Substitutions in a minibinder against CcmA

The target is the cell shape determination protein CcmA from Nonlabens.

Target sequence: MLKSKNQVDKKATNASQNRIGQGTEIEGDITSKGGFRIDGLLKGSLKTTGKVVIGREGRILGTLVCSNADIEGAFEGDMTVENLLSLKATAVVNGEVVTGKLMVEPGTEFNGSCTMNQGVKKLDTTKGGKKAGKTA

Starting binder sequence: GLPYIFIVPERGKLKIRSNDPSIREVRRPTDTTLWYRFRDEDGKIWYLLIVFRADGERRTLKLKFYKPEEVPELAQ

Here is the predicted structure of the unmutated complex.
Amino acid sequence: MLKSKNQVDKKATNASQNRIGQGTEIEGDITSKGGFRIDGLLKGSLKTTGKVVIGREGRILGTLVCSNADIEGAFEGDMTVENLLSLKATAVVNGEVVTGKLMVEPGTEFNGSCTMNQGVKKLDTTKGGKKAGKTA
Amino acid sequence: GLPYIFIVPERGKLKIRSNDPSIREVRRPTDTTLWYRFRDEDGKIWYLLIVFRADGERRTLKLKFYKPEEVPELAQ
């Protein structure tokens, strides 16, 4: 925690916000530190340290690497989510997933396997300046 | 909100928690195969199959939701 409420809100919750809207199709590779909401089609890869949301109309074909993901739409390929993967009721996921934690709503279609990769610290924040000794 | 399960690895095992007390294990054919029963917010029944294996320290699972008509032996 660095600053006043206004600055805390900006720093605590926001990296850059990126949105790929309906009707947009991308073939290529995206590397970022920001969060993403995908409502269009991405063929290729999205690798970010931020959170990714695949909206109900969104689709990723290829590779996704991120810190947290909410899937309402479609994914096919290989997905690595450092912390929490949330599969919403409308989600269709085909392929291989690695995640720390998994949340699943009824109706999710998951064709593939999920490997739970707890304890791997992809972030270098094992100790903060704050009394960080509470977690391993 | 919608019912869900939450799967976390804890001390070498997978722990399954839920936000809804109606979500419960209804069959365990083997040590690695589990069936859960869900009731969604519309009252529809779902069955969830979870198959998992341990390979050393790795924990891998597969899961699939079924409607009652797809698994009539459980809906009896």
């Amino acid at each position: 925690m660095l600053k006043s409420k206004n600055q805390v809100d900006k720093k605590a919750t926001n990296a850059s916000q990126n949105r790929i809207g309906q009707g947009t199709e991308i073939e290529g590779d995206i590397t970022s530190k920001g969060g993403f909401r995908i409502d269009g089609l991405l063929k290729g890869s999205l690798k970010t340290t931020g959170k990714v949301v695949i909206g109900r109309e969104g689709r990723i074909l290829g590779t996704l690497v991120c810190s947290n993901a909410d899937i309402e739409g479609a994914f096919e390929g290989d997905m690595t989510v450092e912390n929490l993967l949330s599969l919403k009721a409308t989600a269709v996921v085909n392929g291989e997933v690695v995640t720390g934690k998994l949340m699943v709503e009824p109706g999710t279609e998951f064709n593939g396997s999920c490997t739970m990769n707890q304890g791997v610290k992809k972030l270098d924040t094992t100790k903060g300046g704050k009394k960080a000794g509470k977690t391993a | 909100g919608l019912p869900y399960i939450f799967i976390v690895p804890e001390r070498g095992k997978l722990k399954i928690r839920s936000n809804d007390p109606s979500i419960r294990e209804v069959r365990r054919p083997t040590d690695t195969t589990l069936w859960y029963r869900f009731r969604d917010e519309d009252g529809k029944i779902w069955y969830l199959l979870i198959v998992f294996r341990a390979d050393g320290e790795r924990r891998t699972l597969k899961l699939k939701f079924y409607k009652p008509e797809e698994v009539p032996e459980l809906a009896q």

All structures and outcomes here come from a prediction model rather than measurement, and real binding may differ.

Q: The binder's Ile5 forms a backbone hydrogen bond with the target's Val104. What does Ile5→Val do?

A: Predicted affinity is about the same, so the starting sequence remains the working design. Valine keeps the bond, probably because it suits a strand much as isoleucine does. Binder Phe6 loses contact with target Leu84, and binder Leu14 with target Met116, at no evident cost.

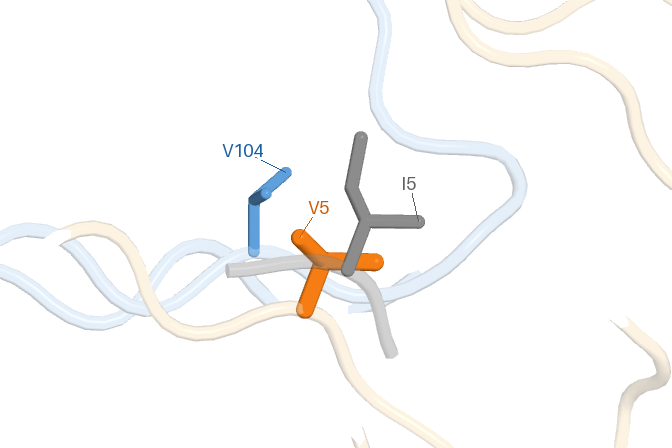
Ile5→Val beside target Val104, with the old side chain in gray, the new one in orange and the target in blue. Throughout, dashed lines are the polar contacts of just the one model drawn; the text counts only contacts that most of the models share.

Q: Binder Ile7 rests against target Leu102 and pairs with its backbone. How does Ile7→Tyr fare?

A: Predicted affinity falls sharply, and the binder can no longer be placed reliably. Tyrosine may be too bulky for a spot where the two backbones must lie close together.

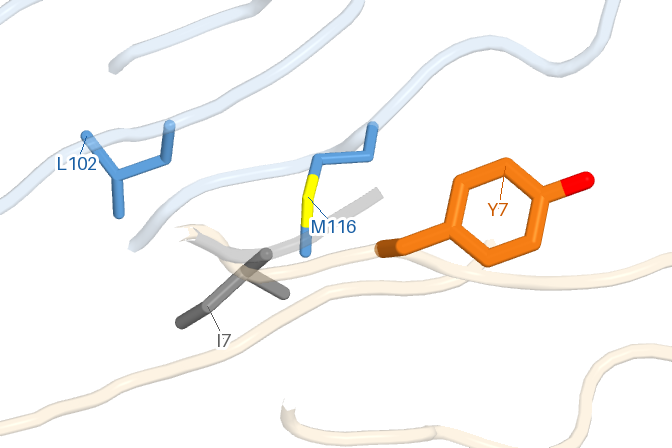
Ile7→Tyr with target Leu102 and Met116.

Q: Pro3, in a binder loop, touches the target's Pro106. What follows from Pro3→Tyr?

A: The predicted effect is strongly negative. There is no dependable complex to inspect, but the loop may need proline's rigidity or lack room for a large aromatic ring.

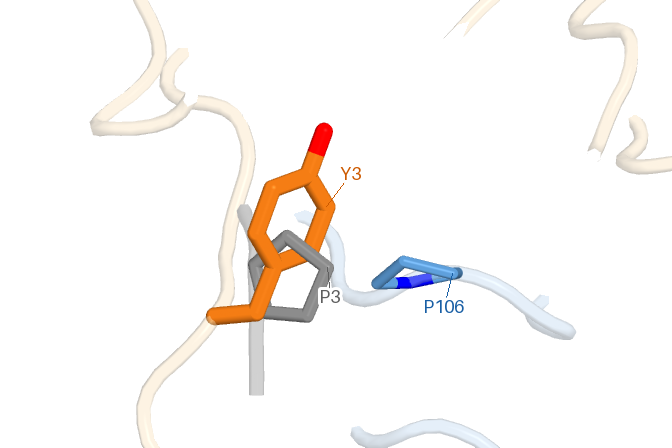
Pro3→Tyr with target Pro106.

Q: Phe65, on the binder's sixth strand, lies against target Val104, Glu105, Pro106 and Thr108. What happens with Phe65→Asn?

A: This variant is predicted to bind far more weakly, and its position on the target is uncertain. A small polar amide probably cannot cover the surface that the phenyl ring did.

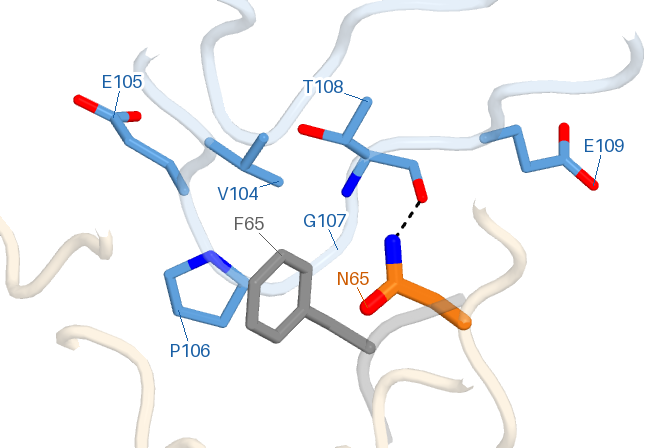
Phe65→Asn with target residues Val104 through Glu109.

Q: What about Phe65→Ile, which puts a branched hydrocarbon where the ring meets that same stretch of the target?

A: Predicted affinity decreases greatly, with no trustworthy arrangement of the two chains. Hydrophobicity alone seems insufficient, and the reach or flatness of the ring may matter too.

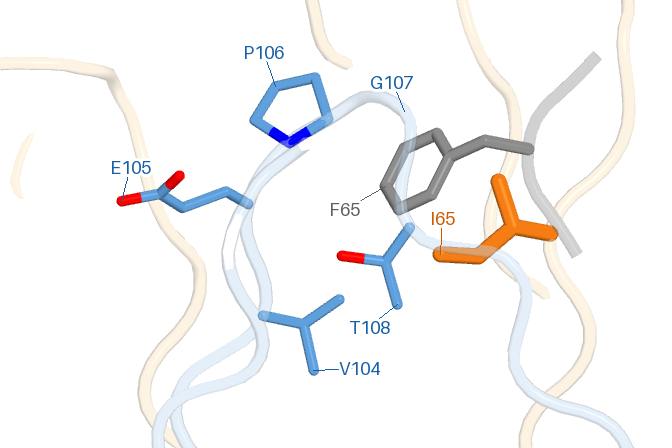
Phe65→Ile with target residues Val104 through Thr108.

Q: One target residue that binder Phe65 touches is the acidic Glu105. How does Phe65→Arg turn out?

A: It is predicted to be very harmful. The modelled complex is too uncertain to show a salt bridge, and a flexible, charged side chain is probably a poor partner for the target's nonpolar Val104 and Pro106.

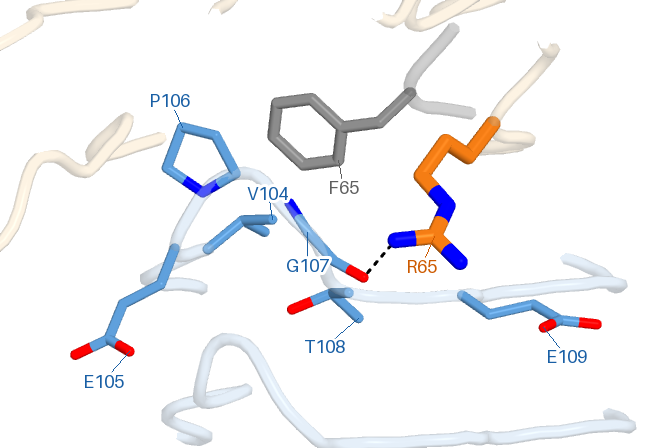
Phe65→Arg with target residues Val104 through Glu109.

Q: Pro9, on the binder's first strand, contacts target Met116 and Gln118. What is the effect of Pro9→Thr?

A: The substitution is predicted to be harmless, but it brings no gain and is not kept. Threonine still meets Met116 while losing Gln118, which suggests that neither the proline ring nor its contact with Gln118 is essential.

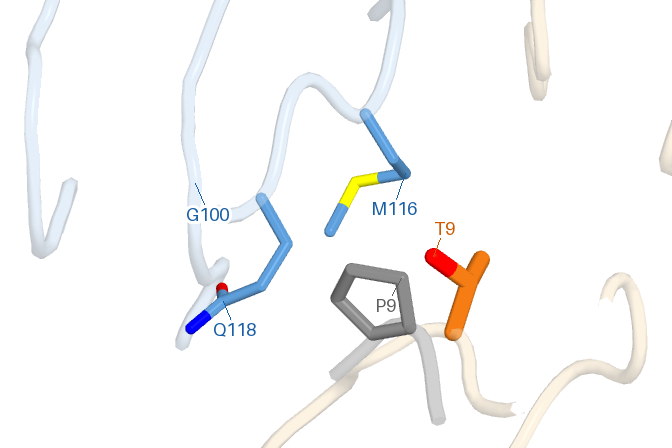
Pro9→Thr with target Gly100, Met116 and Gln118.

Q: Binder Phe65 covers the place where the target's strand turns into the Pro106 loop. What does a different ring, Phe65→His, do there?

A: Predicted affinity falls steeply, leaving the binding geometry unresolved. Histidine is flat and aromatic, but perhaps too small and polar for this patch.

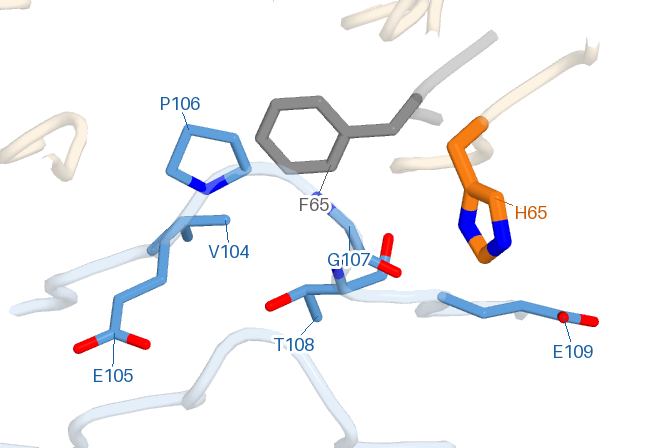
Phe65→His with target residues Val104 through Glu109.

Q: Thr60, on the binder's sixth strand, hydrogen bonds to target Thr115. What comes of Thr60→Ile?

A: The predicted effect is neutral, and the working design keeps threonine. Ile60 takes over from binder Leu61 in contacting target Cys114 and bonding to its backbone. The backbone bond to target Met116 passes from binder Arg59 to Arg58, and Arg59 now bonds to target Ser113. The strand appears to slip by one residue into a comparable pairing.

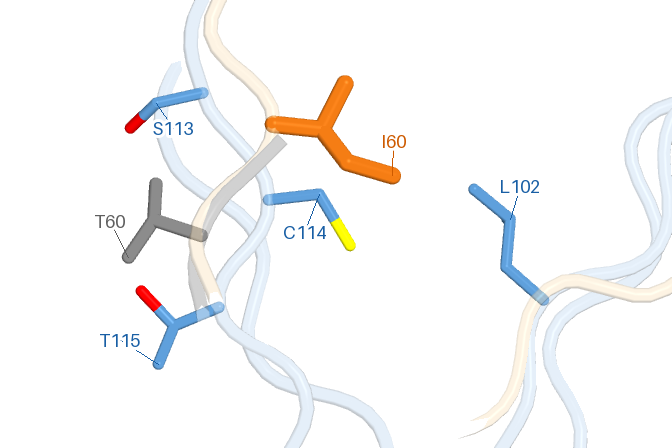
Thr60→Ile with target Leu102, Ser113, Cys114 and Thr115.

Q: Binder Ile5 pairs with target Val104 through the backbone. How does the design respond to Ile5→Trp?

A: It is predicted to bind much more weakly, and no reliable placement emerges. Since isoleucine and valine both serve here, the position probably favors a compact, branched side chain that leaves the strand pairing undisturbed.

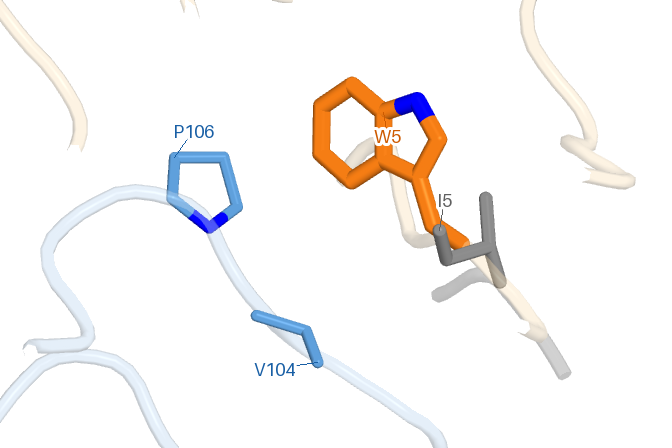
Ile5→Trp with target Val104 and Pro106.

Q: Phe65→Tyr adds a hydroxyl to the binder ring that sits against target Val104, Glu105, Pro106 and Thr108. What is the result?

A: Predicted affinity decreases, though less than with the earlier replacements of Phe65. The binder's placement is again doubtful. Tyrosine may preserve some of the ring's fit while its hydroxyl lacks space or a bonding partner.

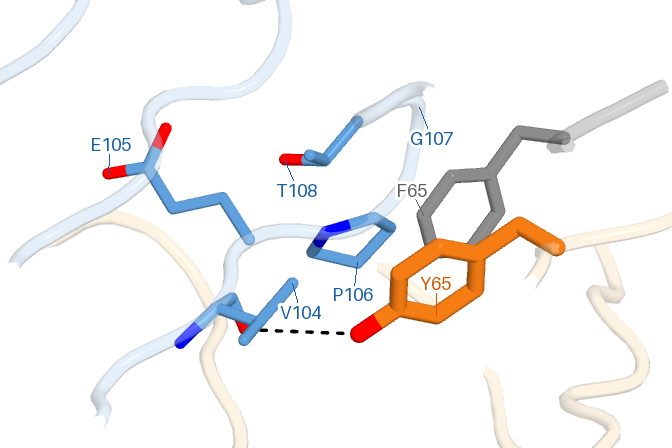
Phe65→Tyr with target residues Val104 through Thr108.

Q: Trp46, on the binder's fifth strand, leans on target Pro106 and Gly107. What does a trial of Trp46→Phe show?

A: The predicted effect is negative, and the new contacts cannot be read with confidence. Proline and glycine often lie well against broad aromatic faces, so the smaller ring may cover too little of this loop.

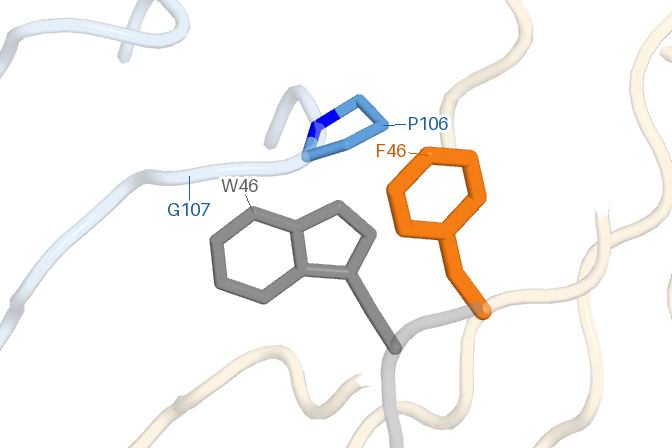
Trp46→Phe with target Pro106 and Gly107.

Q: The binder's loop residue Tyr4 lies against target Met103 and Glu105. What happens with Tyr4→Leu?

A: Predicted affinity falls a long way, and the model finds no convincing complex. Leucine may be too short to span these residues, which project from the same face of the target's strand.

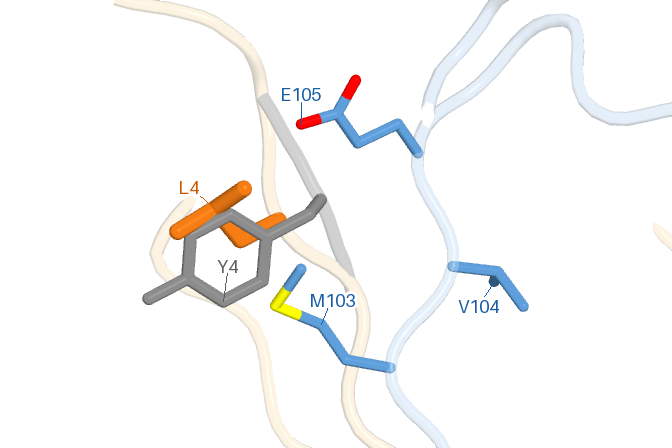
Tyr4→Leu with target Met103, Val104 and Glu105.

Q: Phe38, on the binder's fourth strand, touches target Pro106. How does Phe38→Met fare?

A: Predicted affinity rises sharply, and this becomes the working design. Met38 still touches Pro106, and binder Asp40 now joins it. Binder Phe65 gains contact with target Gly107, and binder Leu61 with target Leu102. Flexible methionine may let the target's loop settle more closely than the rigid ring allowed.

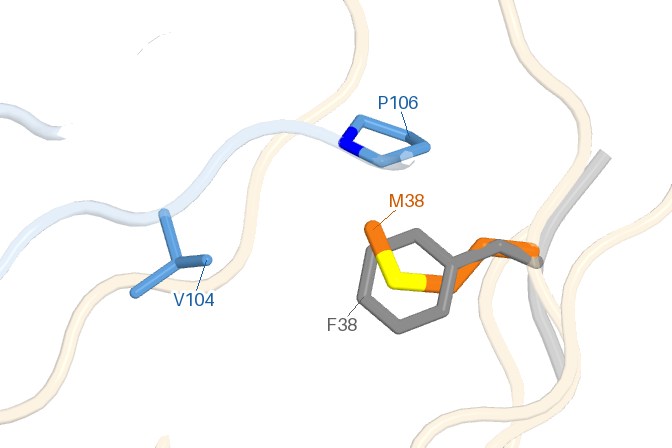
Phe38→Met with target Val104 and Pro106.

Q: Arg59, on the binder's sixth strand, makes a backbone hydrogen bond with target Met116. What does Arg59→Leu do?

A: The variant is predicted to bind more tightly, so Leu59 joins Met38 in the working design. Leucine keeps the bond and rests against target Gln118, whose backbone now pairs with binder Glu57. Contacts of binder Leu14 with target Met116 and binder Leu61 with target Leu102 drop away, but the longer backbone pairing may outweigh them.

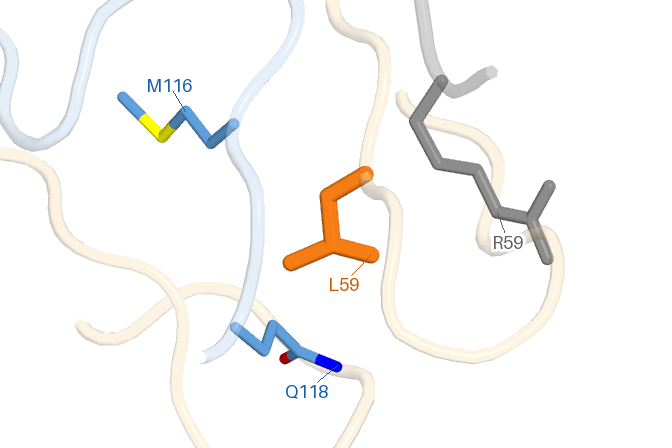
Arg59→Leu with target Met116 and Gln118.

Q: Binder Leu61 contacts target Cys114 and bonds to its backbone. What follows from Leu61→His?

A: The substitution is predicted to be harmful and is not carried forward. Histidine keeps both interactions and also reaches target Met116, while binder Phe6 loses target Leu84. The contacts do not clearly explain the result, though burying a polar ring among nonpolar side chains may be costly.

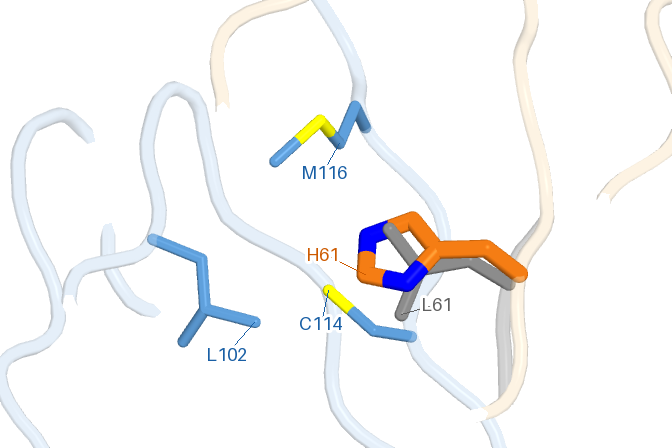
Leu61→His with target Leu102, Cys114 and Met116.

Q: Leu2, in the loop at the binder's N terminus, only grazes target Glu105. What is the effect of Leu2→Pro?

A: Predicted affinity increases, and the working design takes on Pro2. Proline sits more fully against Glu105, and its restricted backbone may steady the loop leading into the first strand.

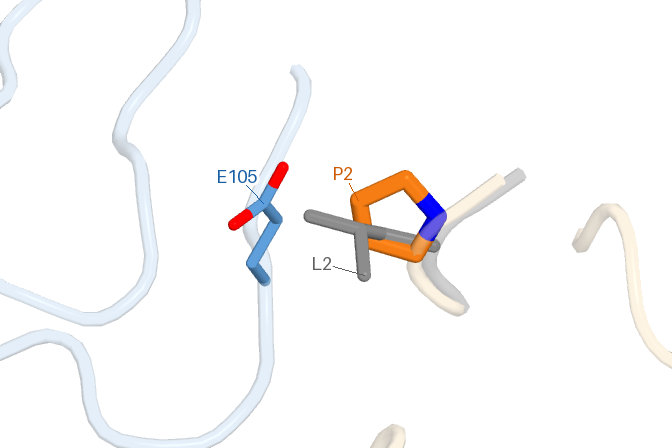
Leu2→Pro with target Glu105, the old binder overlaid on the new pose.

Q: Binder Phe65 now contacts the target from Val104 through Thr108, including Gly107. What does Phe65→Asn do in this setting?

A: Predicted affinity falls, less steeply than when the starting design took the same substitution, and phenylalanine stays. Asn65 touches Gly107 and hydrogen bonds to the Thr108 backbone but gives up Val104, Glu105 and Pro106. Binder Pro3, Met38 and Leu61 gain contacts with target Pro106, Glu105 and Met116, respectively. The rest of the interface seems able to hold the binder in place without making up for the ring.

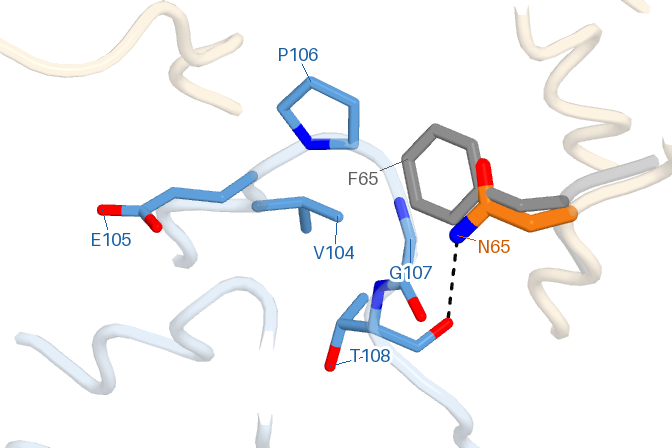
Phe65→Asn in the updated working design, with target residues Val104 through Thr108.

The best design overall carries Leu2→Pro + Phe38→Met + Arg59→Leu. It is predicted to bind far more tightly than the start, and its interface is modelled with confidence.

Final binder sequence: GPPYIFIVPERGKLKIRSNDPSIREVRRPTDTTLWYRMRDEDGKIWYLLIVFRADGERLTLKLKFYKPEEVPELAQ

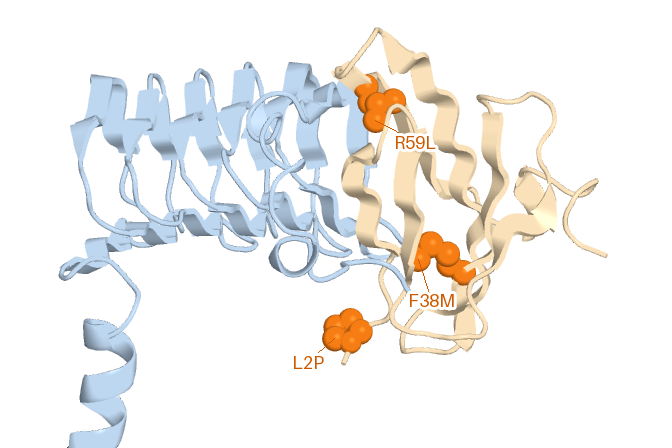
The whole final complex, with the target in pale blue, the binder in pale orange and the side chains that differ from the start as orange spheres.

Against this target, the predictions favor backbone pairing along two stretches. Binder Ile5 and Ile7 pair with target Val104 and Leu102, while binder Glu57, Leu59 and Leu61 pair with target Gln118, Met116 and Cys114. Aliphatic side chains suit these binder strands: isoleucine or valine at 5, isoleucine at 7, and leucine at 59 and 61. Binder positions 9 and 60 each tolerate the alternative tried.

Around the target's Pro106 loop, the predictions favor a binder with phenylalanine at 65, broad tryptophan at 46 and flexible methionine at 38. In the binder's N-terminal loop they favor prolines at 2 and 3, followed by Tyr4 lying across target Met103 and Glu105. They weigh against large aromatics at binder positions 3, 5 and 7, smaller side chains at 4 and 46, histidine at 61, and every replacement tried for Phe65, even tyrosine.